# Design review of a minibinder against a bacterial peroxiredoxin

The target was a protein from Pseudomonadota annotated as a peroxiredoxin, and the sequence used may represent a single domain of it. Its binding site was a largely hydrophobic, helical surface with a few charged side chains.

Target sequence: MQKTKNILVVATEDPLEAMRVAAGLTIFGHEVTFLFSLSVEVSEAFQKAAELLELAEVDKIYSLEPFEDCEVADARRVENLWIESDLALAI

Starting minibinder, 65 residues: SRIEMLRELYDYYINNDPEFRELVQGMRNGDEEARERLREIASKVFKEYGLPEPYVELFIIALSL

Structure prediction before any mutation:
Amino acid sequence: MQKTKNILVVATEDPLEAMRVAAGLTIFGHEVTFLFSLSVEVSEAFQKAAELLELAEVDKIYSLEPFEDCEVADARRVENLWIESDLALAI
Amino acid sequence: SRIEMLRELYDYYINNDPEFRELVQGMRNGDEEARERLREIASKVFKEYGLPEPYVELFIIALSL
Repeated sequence: MQKTKNILVVATEDPLEAMRVAAGLTIFGHEVTFLFSLSVEVSEAFQKAAELLELAEVDKIYSLEPFEDCEVADARRVENLWIESDLALAI
Repeated sequence: SRIEMLRELYDYYINNDPEFRELVQGMRNGDEEARERLREIASKVFKEYGLPEPYVELFIIALSL
């Protein structure tokens, strides 16, 4: 059994893939936090990726700027998310 | 829970089915035929266990990591 890690997934270049990876990581029992570093077009593809996050029960979702219903993370929050993570992935 | 059931199925097939493991390795190496075969297997298994179809994609993503 893998040890549970606190994993921060940051969407930088491929936000839809970042969402898919975050969802998949929860299956292994990790605590996943997701951060949108950019706004994403709310397309059908985005909605499908968001469904995966919902199915995987990823509920710690932040954004750097107002975006959808995400909680906005200021610079201090972002710093703490990074410091508290065991692993950070920029995708 | 459904996520817990996914984990149990993941562990079962990875540990007990050599052909399944070969398909997973193929998918991780970019074999799209292996990915589609895995999707077919998962869909049949999930139907049998009463897991909704959208969970199949989540399962395949976990296997690809």

Two stretches of the target made up the site, Arg20 to Gly29 and Leu52 to Glu57. From the binder's first helix, Ile3, Leu6 and Tyr10 covered target Ile27, Phe28 and Ala56, while binder Arg7 hydrogen-bonded to the target backbone. The binder's fourth helix contributed Tyr55, Glu57, Leu58, Ile61 and Ala62, followed by the terminal Leu65.

Nothing was assayed, so every structure and every effect on binding is a model's prediction. Each variant was made from the best design so far, called the baseline, and compared with it. All mutations were in the binder.

## Pro54Arg/Tyr55Trp

Relative to the baseline, Pro54Arg/Tyr55Trp was predicted to make a far poorer binder. In the fourth helix, Pro54 had grazed target Glu51 and Leu55, and Tyr55 had rested against that same leucine. The variant could not be placed reliably on the target, leaving no new contacts to inspect. The larger indole or the loss of proline's rigidity may have been responsible, but the pair did not separate the two.

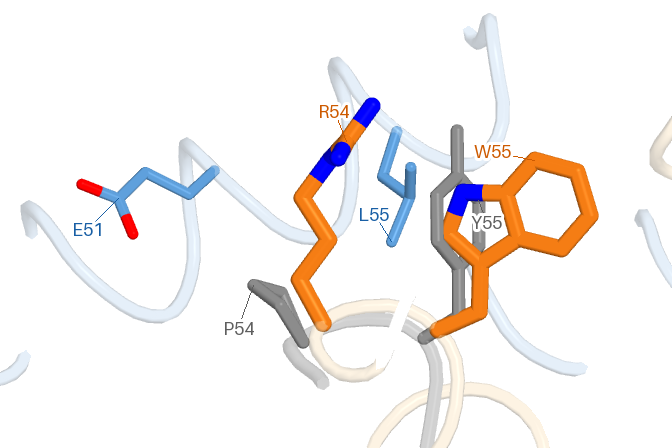
Pro54Arg/Tyr55Trp near target Glu51 and Leu55, with old side chains in gray, new ones in orange and target residues in blue. Here and below, any dashes link polar atoms that lie close in one sampled model; a bond that most other predictions lack is treated as absent in the text.

## Pro54Tyr

Pro54Tyr was expected to weaken binding greatly. Where proline had lightly touched target Glu51 and Leu55, tyrosine gave no dependable binding mode. A change at position 54 was therefore enough to upset the starting design, perhaps because a bulky aromatic ring fitted poorly at this edge of the interface.

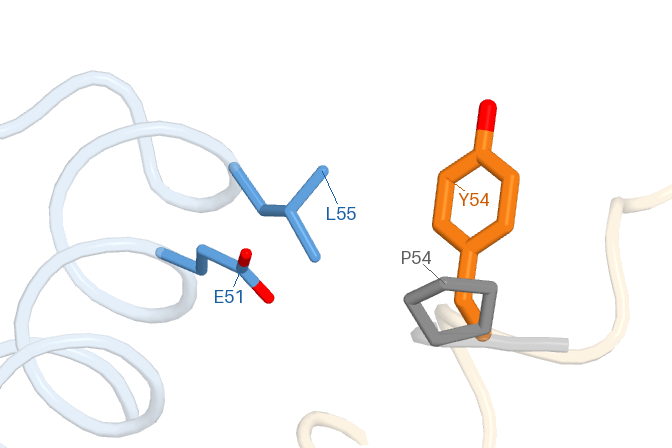
Pro54Tyr beside target Glu51 and Leu55.

## Ile61Ala

Ile61Ala was evaluated for its effect on binding, and the computed call was neutral. Ile61, in the fourth helix, had packed against target Arg20 and Leu52. Alanine only brushed target Arg20 and Gly24, and binder Glu57 also lost its contact with target Leu52. Those contacts apparently contributed little on balance, but with no gain from the change, Ile61 stayed.

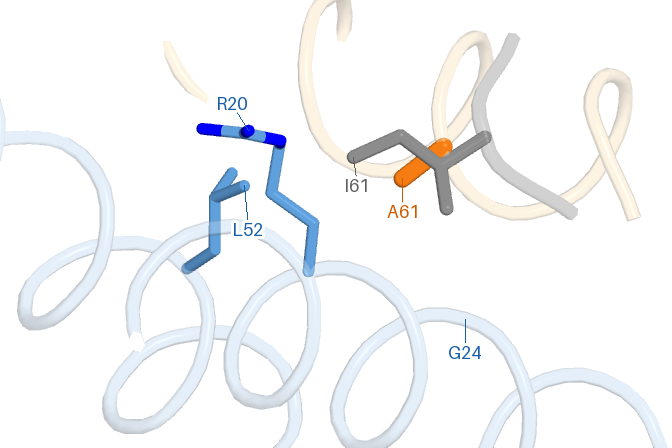
Ile61Ala with target Arg20, Gly24 and Leu52.

## Pro54Met/Tyr55Asn

The prediction marked Pro54Met/Tyr55Asn as probably a much worse binder. Both original residues had touched target Leu55, and no credible complex emerged once they were replaced. A small, polar asparagine would cover a leucine less well than a tyrosine ring does, although the methionine could equally have caused the loss.

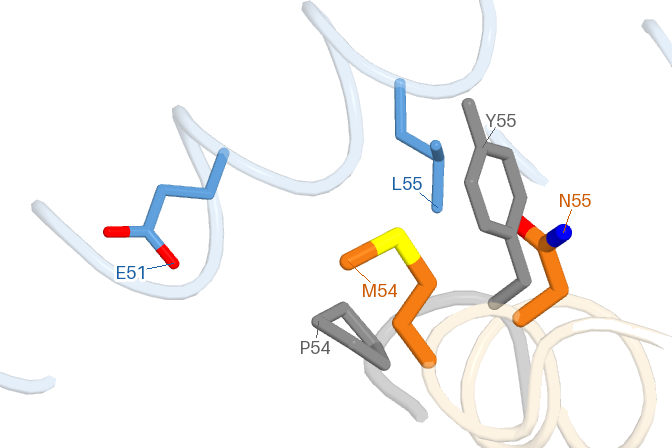
Pro54Met/Tyr55Asn next to target Glu51 and Leu55.

## Ile61Thr/Leu65Lys

Compared with the baseline, Ile61Thr/Leu65Lys gave a far poorer binder in the model. Ile61 had lain against target Arg20 and Leu52, and Leu65 had covered a nonpolar patch formed by target Val21, Gly24, Leu25 and Phe28. The variant's position on the target was uncertain. Since position 61 had tolerated alanine, a charged lysine on that patch seemed the likelier cause, though neither mutation was tried alone.

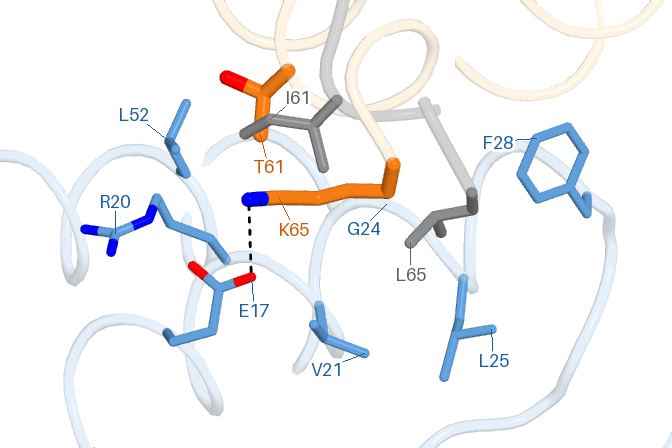
Ile61Thr/Leu65Lys among target residues including Arg20, Val21, Leu25, Phe28 and Leu52.

## Ile3His/Leu65Gln

The expectation for Ile3His/Leu65Gln was weaker binding. Ile3, in the first helix, had sat against target Ile27 and Ala56, while Leu65 had occupied the patch around target Leu25. With both made more polar, the model settled on no clear arrangement. Lost hydrophobic contact was a plausible reason, but it could not be assigned to either position.

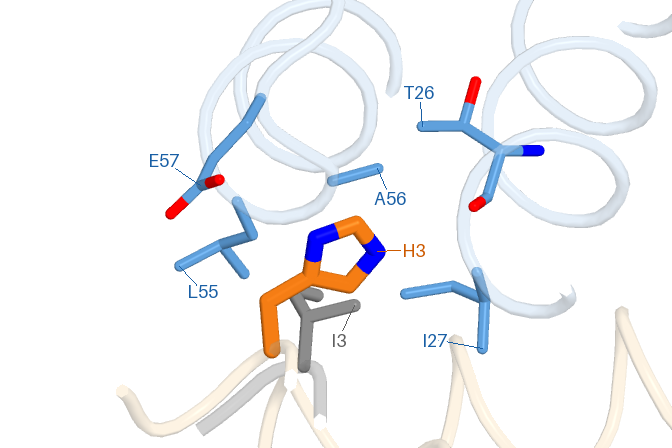
Ile3His near target Thr26, Ile27, Leu55, Ala56 and Glu57.

## Leu58Tyr

When Leu58Tyr was assessed, the predicted effect on binding was strongly unfavorable. Leu58 had reached from the fourth helix to both stretches of the site, touching target Ala23, Ile27, Leu55 and Ala56. The tyrosine variant had no trustworthy fit. Its long ring and hydroxyl were probably too much for a nonpolar space that leucine already filled.

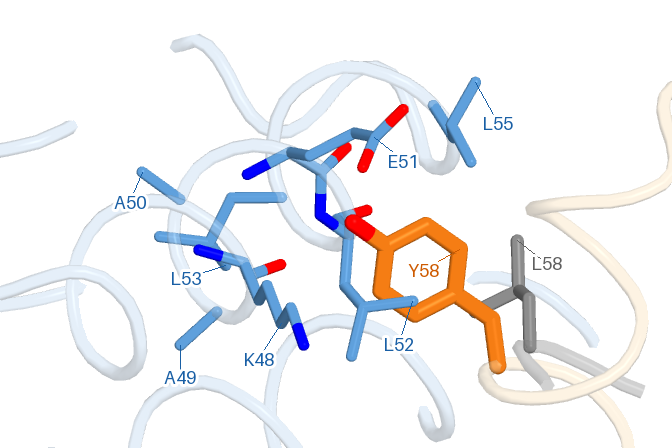
Leu58Tyr laid onto the earlier design's pose, with target residues including Glu51, Leu52 and Leu55.

## Leu65Phe

Leu65Phe came out of the model as probably a worse binder. At the binder's terminus, phenylalanine met the same target residues as leucine had: Val21, Gly24, Leu25 and Phe28. The contacts thus did not explain the drop. A flat, rigid ring may simply have matched the patch less closely than a branched aliphatic chain.

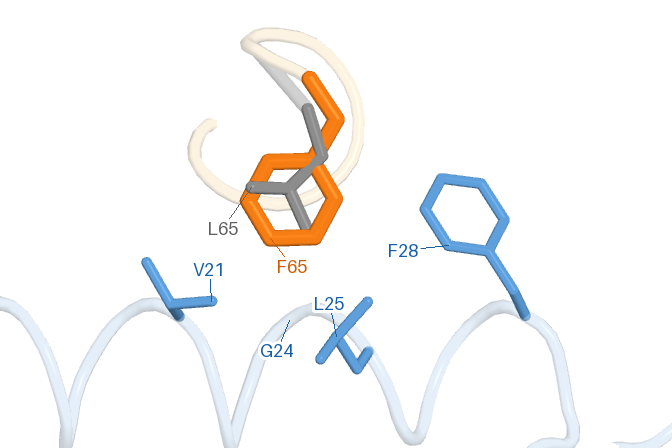
Leu65Phe against target Val21, Gly24, Leu25 and Phe28.

## Tyr10Leu/Glu57Gln

Against the baseline, Tyr10Leu/Glu57Gln was computed to bind more poorly. Binder position 10 still touched target Phe28, and binder position 57 still touched target Leu52, so no missing partner accounted for the result. The pair did remove an aromatic ring beside target Phe28 and a negative charge from a site containing target Arg20, and either might have mattered.

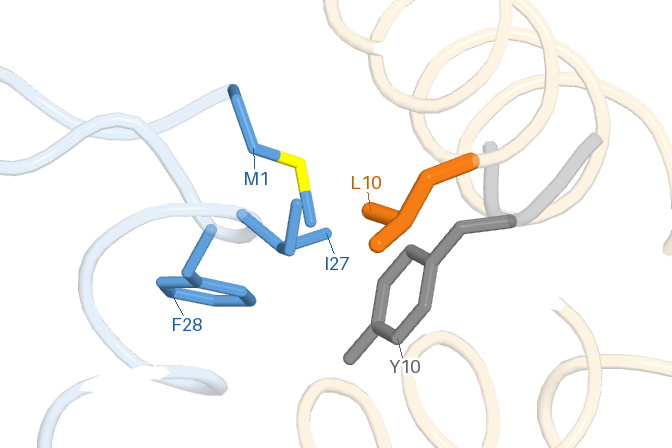
Tyr10Leu with target Met1, Ile27 and Phe28.

## Ile3Lys

Ile3Lys was expected to strengthen binding, and it became the baseline. Lysine kept isoleucine's packing against target Ile27 and Ala56, and added a hydrogen bond to the Ala56 backbone and a salt bridge to target Glu57. It seemed to suit this rim position because its methylene chain could cover nonpolar surface while its amino group reached polar partners. Elsewhere, binder Ala62 gained contact with target Phe28, and binder Arg7 gave up its hydrogen bonds to the backbone of target Thr26 and Ile27.

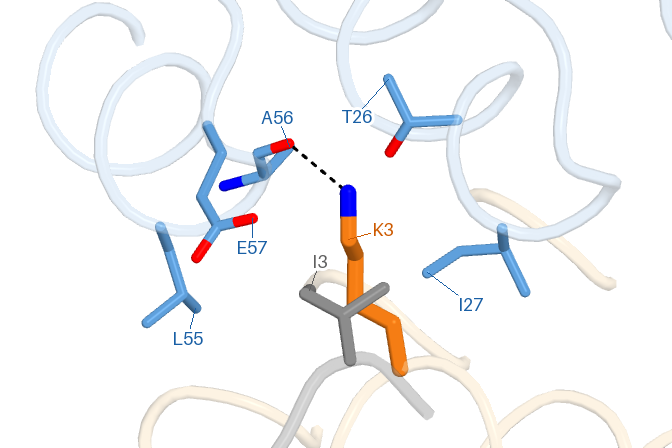
Ile3Lys beside target Thr26, Ile27, Leu55, Ala56 and Glu57.

## Val45Ile

Val45Ile was evaluated on the Lys3 baseline, and the predicted effect was favorable, so it too was carried forward. Position 45 lay in the third helix, where neither residue made lasting contact with the target. The interface offered no explanation, although the extra methylene may have improved packing within the binder.

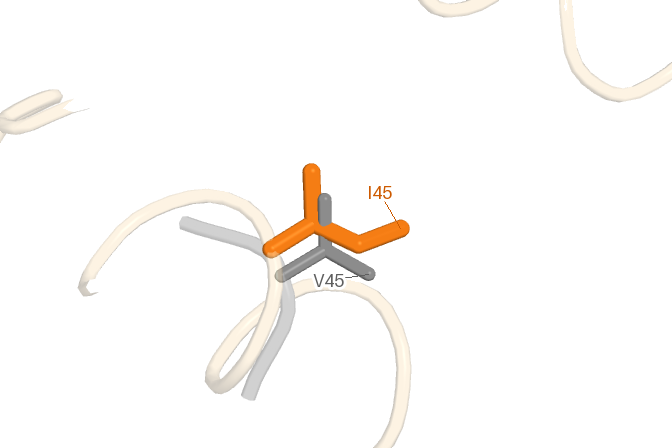
Val45Ile, with no target residue close enough to be drawn.

## Ala62Leu

The model flagged Ala62Leu as probably a far worse binder. Ala62, in the fourth helix, had nestled against target Ile27 and Phe28, and with leucine no convincing complex was found. The likely reason was crowding: where a methyl group already reached the target, a larger side chain would hold the helices apart.

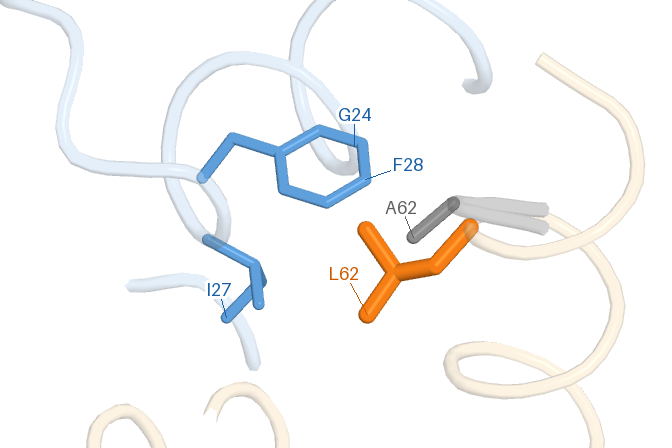
Ala62Leu facing target Gly24, Ile27 and Phe28.

## Ala42Ser/Pro54Arg

Relative to the baseline, Ala42Ser/Pro54Arg made a better predicted binder, and both mutations joined Lys3 and Ile45. Position 42, in the third helix, had no persistent target contact before or after. Arg54 packed against target Leu55, which proline had only skimmed. That made arginine's long aliphatic stem a plausible contributor, but its effect was not isolated from that of Ser42.

The same arginine had fared very badly alongside Tyr55Trp. Proline was evidently not indispensable, and the difference could have come from keeping Tyr55, adding Ser42 or starting from an altered baseline.

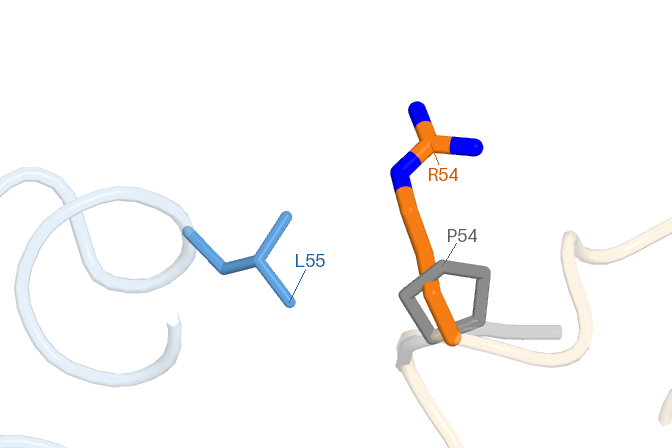
Pro54Arg alongside target Leu55.

## Leu51Ile

Leu51Ile was expected to leave binding about unchanged, and it was not adopted. Neither isomer engaged the target steadily from this loop position. Binder Arg7 lost a hydrogen bond that it had by then formed to the backbone of target Phe28, which suggested that this bond was not decisive.

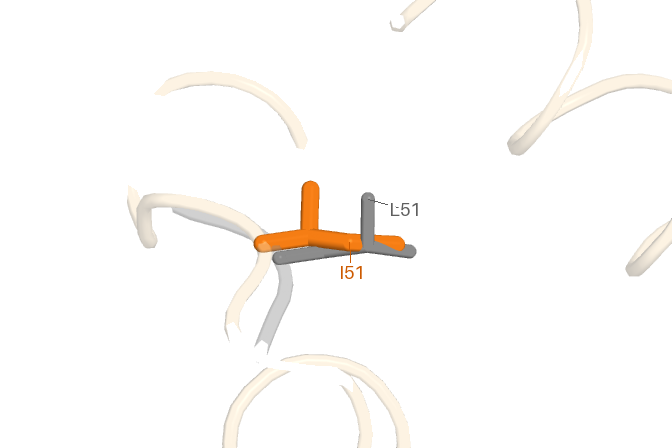
Leu51Ile, with no target residue near enough to show.

## Leu58Ile

On evaluation, the computed call for Leu58Ile was unfavorable. In this baseline Leu58 contacted target Ala23, Ile27 and Ala56, whereas isoleucine lost Ala23 and picked up target Leu52 and Leu55. Binder Lys3 also lost target Ile27, binder Ile61 lost target Leu52, and binder Arg7 exchanged its bond to the target Phe28 backbone for contact with target Met1. Branching closer to the backbone appeared to shift how the binder was seated, even at the same side-chain volume.

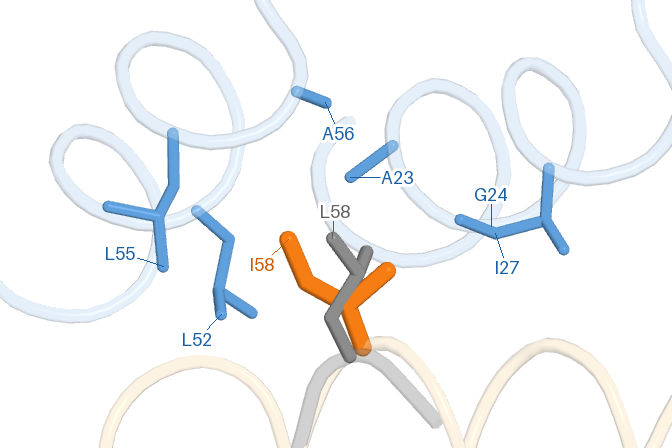
Leu58Ile among target Ala23, Gly24, Ile27, Leu52, Leu55 and Ala56.

## Asn29Ser/Ser64Ala

Asn29Ser/Ser64Ala was modelled as probably a neutral change, and the baseline stood. Position 29 in the second helix and position 64 in the fourth made no stable target contact in either form, consistent with the lack of effect.

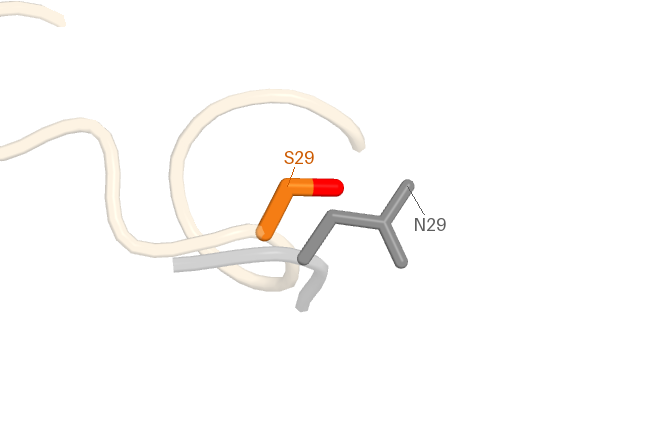
Asn29Ser, with no target residue within drawing distance.

## Leu58Phe/Leu65Glu

Set against the baseline, Leu58Phe/Leu65Glu was predicted to be a far poorer binder. Leu58 had fitted among target Ala23, Ile27 and Ala56, and Leu65 had covered the patch around target Leu25. No reliable placement remained for the variant. Aromatic bulk at the first position and a charge at the second both resembled earlier losses, but their shares could not be separated.

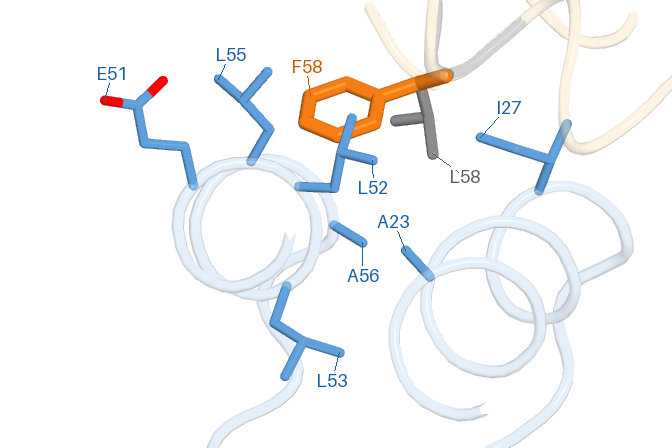
Leu58Phe laid onto the earlier design's pose, with target residues including Ala23, Ile27, Leu52, Leu55 and Ala56.

## The final design: Ile3Lys/Ala42Ser/Val45Ile/Pro54Arg

The best design overall carried these four mutations. It was predicted to bind far better than the starting design, and its interface was modelled with confidence.

Final sequence: SRKEMLRELYDYYINNDPEFRELVQGMRNGDEEARERLREISSKIFKEYGLPERYVELFIIALSL

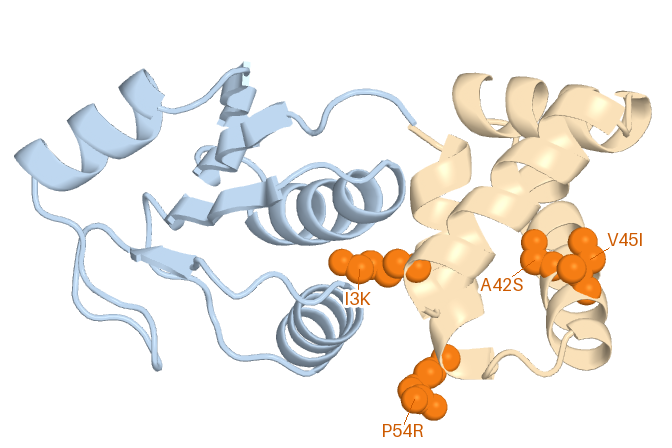
The whole final complex, with the target in pale blue, the binder in pale orange and the side chains that differ from the start as orange spheres.

## What the target wanted from a binder

The predictions favored a closely fitted nonpolar core around target Ile27 and Phe28. On the binder, that meant leucine at 58 between the two stretches of the site, a small alanine at 62 and leucine at 65 on the patch around target Leu25. Binder Leu6, Tyr10 and Tyr55 added to the packing, although Leu6 was never varied and the tyrosines were changed only alongside other mutations. Binder position 61 was more forgiving and accepted alanine.

At the rim, the predictions favored long side chains with charged tips, most clearly lysine at binder position 3, which paired with target Glu57. In the final model, binder Arg54 lay against target Leu55 and binder Glu57 formed a salt bridge with target Arg20. Binder Arg35 also sat close to that arginine, a possible repulsion that went untested. Away from the interface, Ile45 was favored by itself and Ser42 in combination with Arg54.

The binder changes to avoid, by these predictions, were aromatic or beta-branched residues at 58, added bulk at 62, phenylalanine at 65 and, at least in the starting design, tyrosine at 54. Every paired variant that replaced Tyr55 or made position 65 polar or charged also fared worse.